# Binder side chains at the surface of an HTH Mu-type domain

The target was an HTH Mu-type domain-containing protein from Burkholderiales: MPQETRRALARKYKETVRPAGVFAVRNTLSGRLYVAGSLDVEGAMNRARFELGLGSHRNKALVRDWAAHGAANFSFEVIDRVKERDDPAFDRAAELEKLLVLWREELQCHGDRGYDAP

The starting design was a 72-residue minibinder: QNKFSSVEEAIEFIKELAEEMKELLKEDEEKERVEEYKEKMIEVLRKNGEEYLPSRDVIIDMFADELEKILQ

The site was mostly helical. One target stretch presented Arg6, Arg7, Leu9 and Tyr13; another presented Asn46, Arg47 and Arg49 beside hydrophobic Phe50 and Leu54. All structures here were computed rather than measured, so every binding effect is a prediction.

## The face around target Phe50 and Asn46

The first variant put tyrosine in place of Leu45, a residue of the binder's second helix that rested on target Phe50. Were this swap adopted, the target would be held more weakly, by prediction. No reliable bound arrangement emerged, perhaps because the ring crowded Phe50. The start remained the current lead.

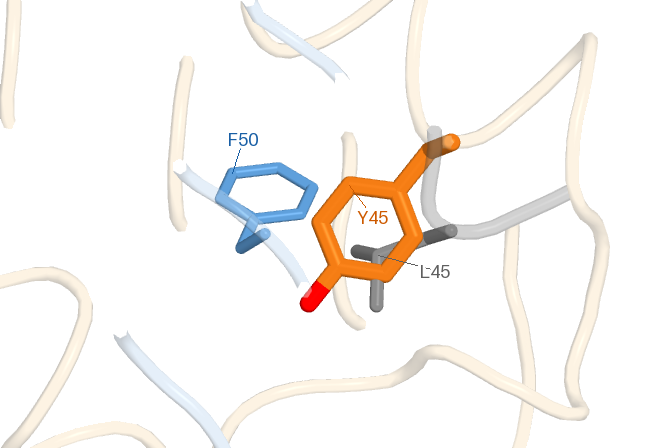
Tyrosine in place of Leu45 near target Phe50, with the old side chain gray, the new one orange and the target blue. Each close-up shows one of several predicted models, with close polar atoms joined by dashes; the text goes by what most predictions agree on, which may be fewer bonds.

Next came tyrosine in place of Glu20, which formed a salt bridge with target Lys12, and glutamate in place of Val58, which touched target Gly43 and Arg47. Set against the current lead, the variant had inferior predicted binding. Its placement was uncertain, and either swap could have been responsible.

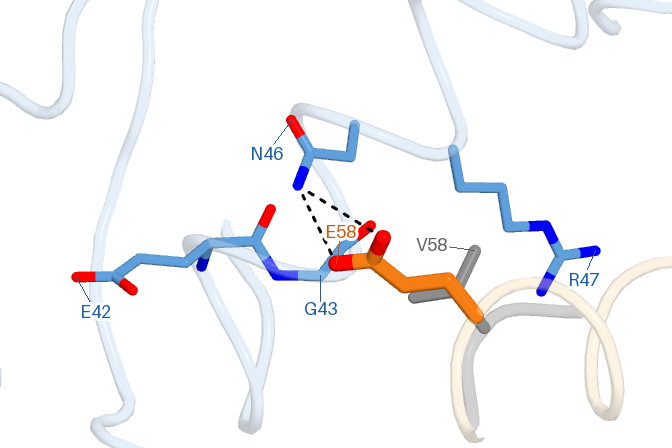
Glutamate in place of Val58, with target Glu42, Gly43, Asn46 and Arg47.

Glutamine in place of Pro54, a loop residue lying on target Phe50, was paired with leucine in place of Val58, beside target Gly43 and Arg47. I'd call the pair a predicted loser for binding. The complex was poorly defined; a looser loop or extra bulk may have spoiled the fit.

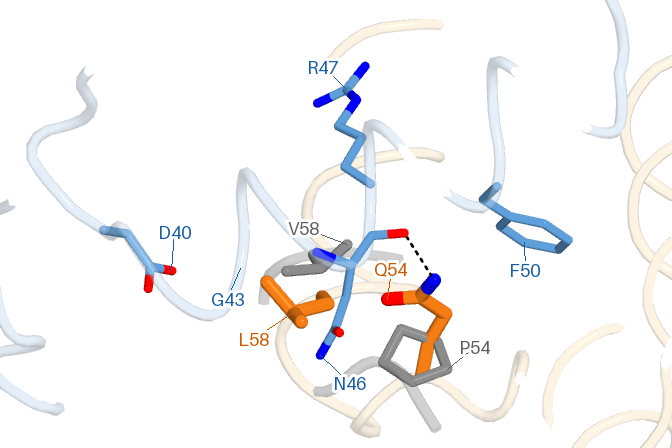
Glutamine in place of Pro54 and leucine in place of Val58, near target Gly43, Arg47 and Phe50.

The binder then received asparagine in place of Leu17, which grazed target Leu9, and threonine in place of Ser55, which had no lasting target contact. The computed outcome was a large improvement in binding. The binder shifted, Thr55 made a backbone hydrogen bond to target Asn46, and binder Met62 reached target Glu51. This reseating probably helped, though neither swap could be credited alone. Both were carried forward in the current lead.

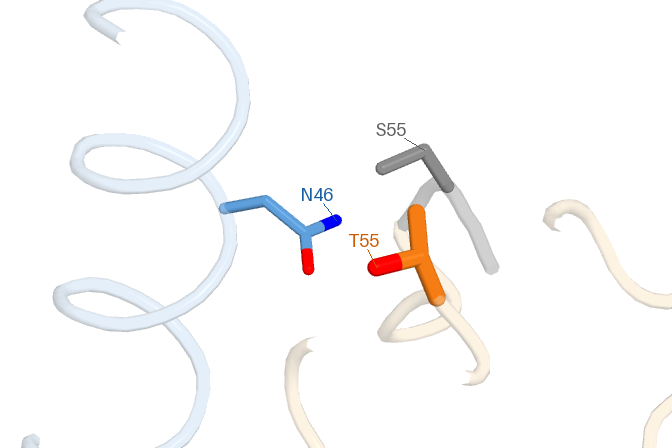
Threonine in place of Ser55, beside target Asn46.

## The flanks at target Arg18 and Leu54

Isoleucine went in place of Asn2, a loop residue that brushed target Arg18. With this swap, the target was expected to be held far more weakly. No dependable complex formed in the model, and so light an original contact did not explain the loss.

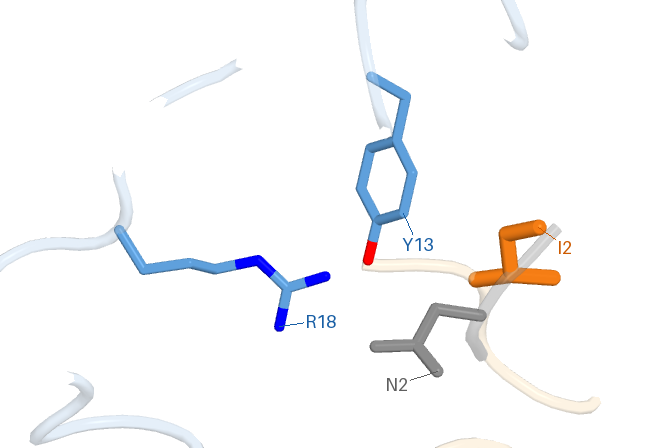
Isoleucine in place of Asn2, overlaid on the earlier pose, with target Tyr13 and Arg18.

Another variant had phenylalanine in place of Lys40, which just reached target Leu54 from the second helix. Compared with the current lead, its modelled binding was far inferior. The ring settled on Leu54, but the binder moved: its Met41 left Leu54, its Met62 left target Glu51, and its Asp61 approached the like-charged target Asp40. These costs apparently outweighed the new packing, including that of binder Ile60 on target Tyr13.

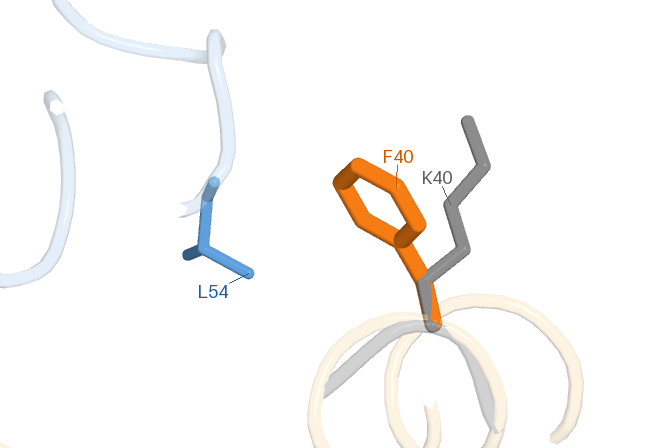
Phenylalanine in place of Lys40 at target Leu54, with the old binder overlaid on the new pose.

Leucine in place of Lys40, near target Leu54, came with tyrosine in place of Met62, which lay against target Arg47, Phe50 and Glu51. I'd call this a heavy loser for predicted binding. The binder found no convincing position. A rigid ring may have fitted poorly where methionine could bend, but the swaps were not separated.

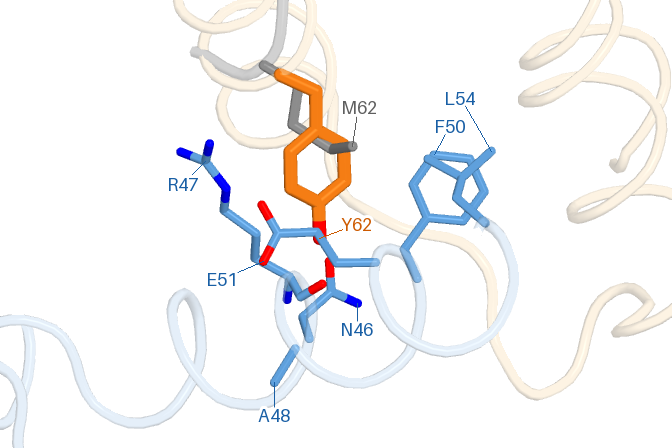
Tyrosine in place of Met62, overlaid on the earlier pose, near target Arg47, Phe50, Glu51 and Leu54.

## The binder's loop and third helix, opposite target Asn46 and Arg47

Glutamine was put in place of Thr55, the backbone partner of target Asn46, and aspartate in place of Val58, which leaned on target Arg47. The predicted result was a steep decline in binding. In the shifted complex, both new residues only skimmed target Gly43, and Asp58 hardly reached Arg47. An opposite charge seemingly could not replace close contact.

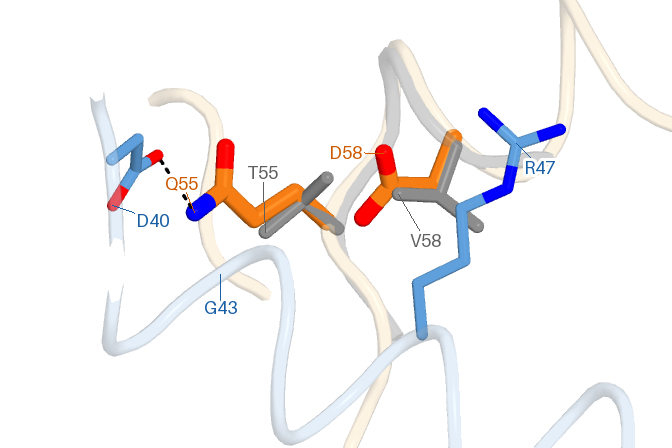
Glutamine in place of Thr55 and aspartate in place of Val58, near target Asp40, Gly43 and Arg47, with the old binder overlaid on the new pose.

Asparagine was tried in place of Pro54, whose ring sat on target Phe50. Were it adopted, the modelled hold on the target would be far weaker. The binder moved, and Asn54 made a backbone hydrogen bond to target Asn46 while binder Leu53 and Thr55 lost theirs. New contacts, including a salt bridge from binder Glu51 to target Arg49, did not compensate. Proline's rigidity probably kept the loop in shape.

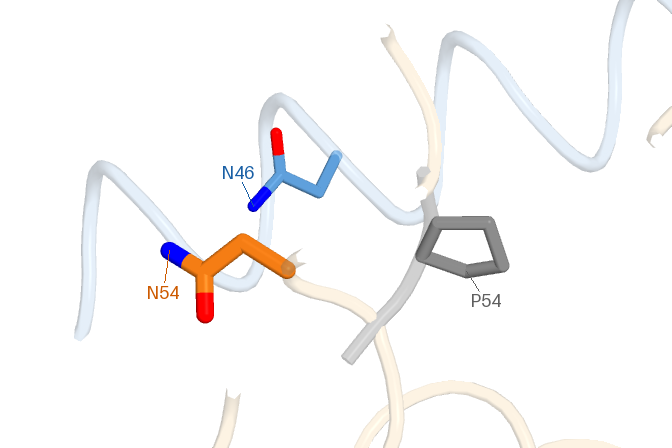
Asparagine in place of Pro54 at target Asn46, with the old binder overlaid on the new pose.

The next variant carried glutamine in place of Asp65, which formed a salt bridge with target Arg47. Beside the current lead, its computed binding was far inferior. Its placement was unresolved, and the missing negative charge was a plausible cause.

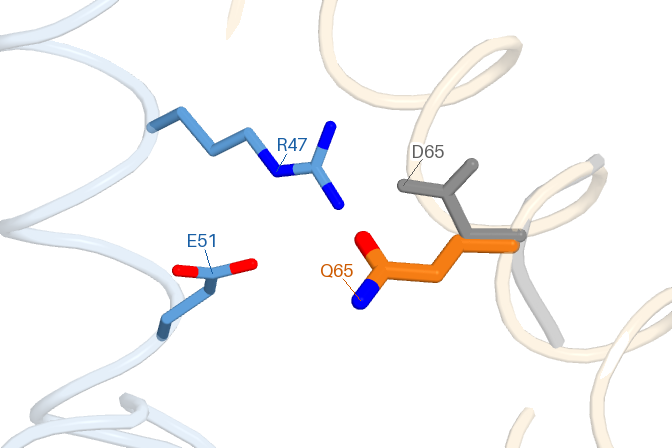
Glutamine in place of Asp65, overlaid on the earlier pose, with target Arg47 and Glu51.

Aspartate went in place of Met62, which spanned target Arg47, Phe50 and Glu51. I'd call this swap a loser by a wide margin in predicted binding. No trustworthy arrangement emerged. A short acid likely covered Phe50 poorly and may have repelled Glu51.

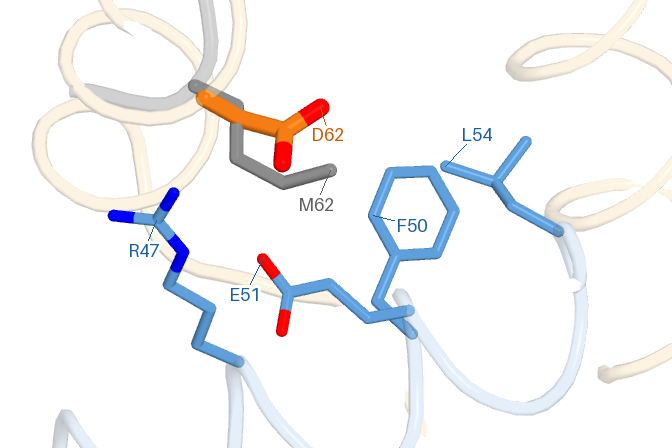
Aspartate in place of Met62, overlaid on the earlier pose, with target Arg47, Phe50, Glu51 and Leu54.

The binder next took tyrosine in place of Met62 and tryptophan in place of Asp65, both partners of target Arg47. The outcome was a large decline in expected binding. The model gave no clear complex; added bulk, the lost salt bridge or both could have mattered.

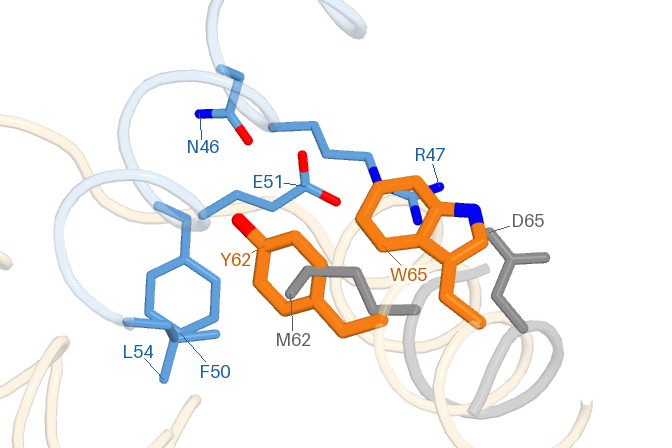
Tyrosine in place of Met62 and tryptophan in place of Asp65, overlaid on the earlier pose, near target Arg47, Phe50 and Glu51.

Asparagine went in place of Val58, which rested against target Arg47. If it were kept, the target was predicted to be held far more weakly. The binder could not be placed reliably. Together with the earlier paired swaps, this suggested a preference for a compact, nonpolar side chain here.

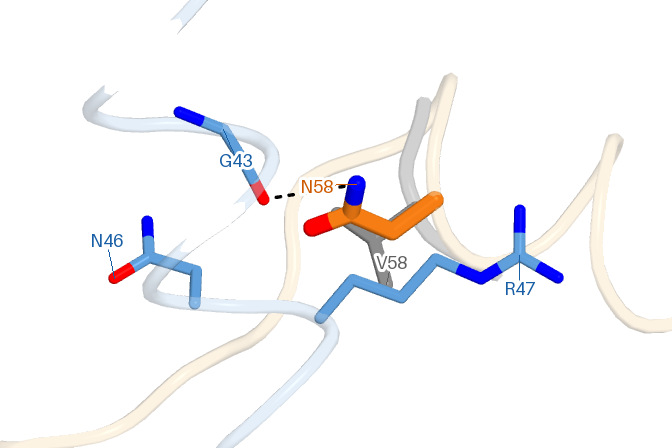
Asparagine in place of Val58, with target Gly43, Asn46 and Arg47.

Glutamate in place of Met62 accompanied valine in place of Asp65, again replacing partners of target Arg47. Set against the current lead, the variant showed inferior modelled binding. Glu62 touched target Phe50 and Leu54 and hydrogen-bonded to target Ser56, but lay against the like-charged target Glu51. Val65 made no lasting contact, and the shifted binder lost the bond from its Thr55 to target Asn46. The repacking might explain why this pair cost less than the single swaps at these positions.

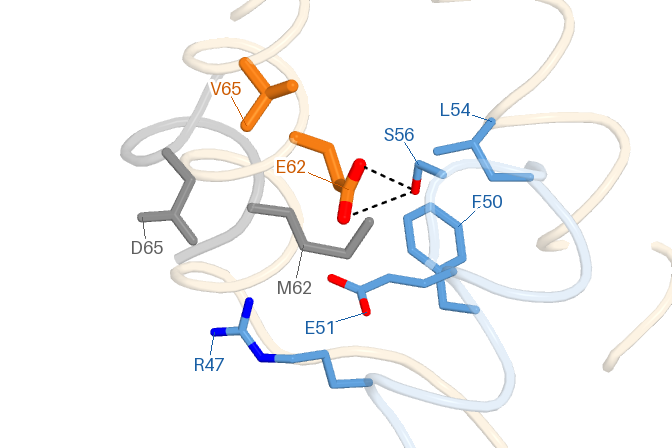
Glutamate in place of Met62 and valine in place of Asp65, with target Arg47, Phe50, Glu51, Leu54 and Ser56.

## The binder's loop beside target Arg49

Methionine was put in place of Tyr52, which lay on target Arg49. I'd call it a predicted winner for binding, and it entered the current lead. Met52 kept the Arg49 contact, while binder Ile60 gained target Tyr13 and binder Met62 lost target Glu51. A flexible chain may have suited the arginine better than a ring.

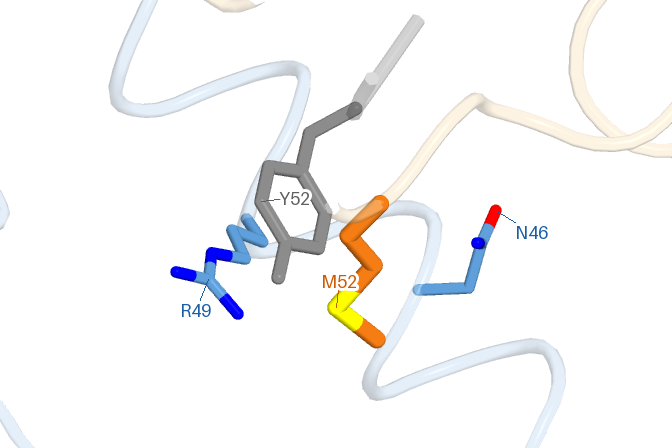
Methionine in place of Tyr52, with target Asn46 and Arg49.

The binder then received glutamate in place of Met52, the neighbour of target Arg49. The computed outcome was an improvement in binding, and this variant became the current lead. Glu52 also lay along Arg49. It plausibly added charge attraction while staying flexible, although no salt bridge appeared.

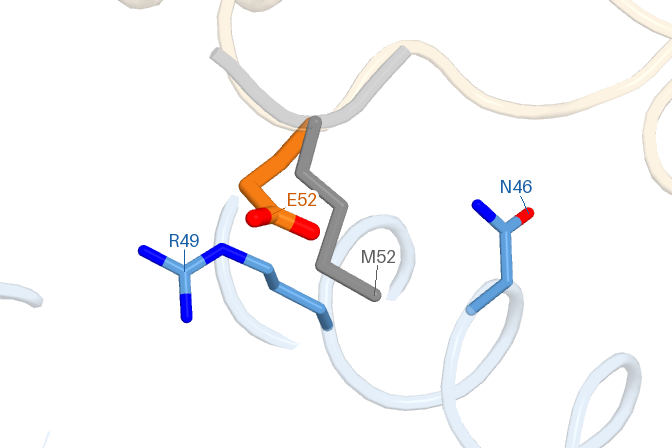
Glutamate in place of Met52, with target Asn46 and Arg49.

## The binder's first and third helices

Glutamate went in place of Lys15, a first-helix residue with no persistent target contact. Were this swap adopted, the predicted hold on the target would weaken. Glu15 made no persistent contact either, so the interface offered no explanation.

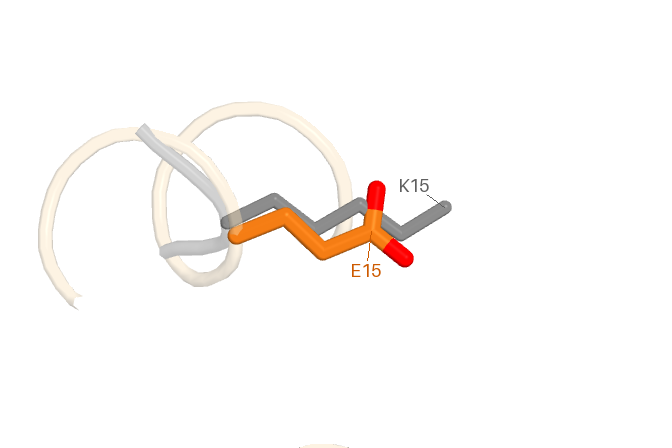
Glutamate in place of Lys15, with no target residue near enough to draw.

Glutamate in place of Arg56, which rested on target Tyr13, was combined with tryptophan in place of Asp61, which lightly met target Arg7, Ala10 and Arg47. Against the current lead, predicted binding was far inferior. Glu56 lost touch with the target, while Trp61 pressed on target Tyr13, Gly43, Ala44 and Arg47 in a shifted complex. The large ring may have displaced the binder, though losing the arginine could also have contributed.

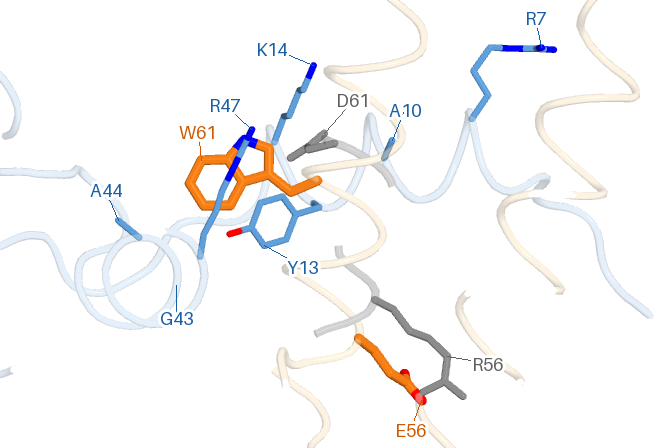
Glutamate in place of Arg56 and tryptophan in place of Asp61, near target Tyr13, Gly43, Ala44 and Arg47.

## The whole interface

The best design overall had asparagine in place of Leu17, glutamate in place of Tyr52 and threonine in place of Ser55: QNKFSSVEEAIEFIKENAEEMKELLKEDEEKERVEEYKEKMIEVLRKNGEEELPTRDVIIDMFADELEKILQ

Its predicted binding was far better than the start's, and its interface was modelled with confidence. In this model binder Asn17 hydrogen-bonded to target Arg6, a contact not evident when the swap first appeared.

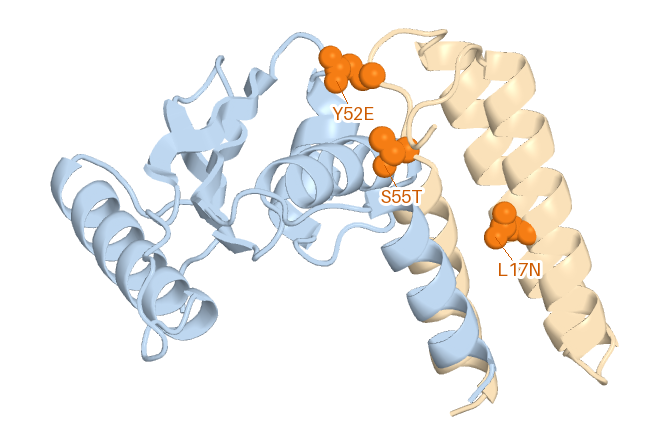
The whole final complex, with the target pale blue, the binder pale orange and side chains that differ from the start as orange spheres.

The predictions favored nonpolar cover for the target's Phe50 and Leu54 patch, supplied by binder Met41, Val44, Leu45, Pro54 and Met62. Compact Val58 lay against target Arg47, and binder Ile60 against target Leu9 and Tyr13. In the binder's loop, they favored proline at 54, backbone bonds from 53 and 55 to target Asn46, and a flexible acid at 52 beside target Arg49. The binder's acidic Glu20, Asp65 and Glu68 paired with target arginines.

The predictions went against a tyrosine ring at binder position 45, a phenylalanine ring at 40, polar side chains at 58, a short acid at 62 and removal of the charge at 65. They also favored retaining binder Asn2 and Lys15, for reasons the contacts left unclear. Extra packing from a large ring brought no predicted benefit when it came with a displaced binder.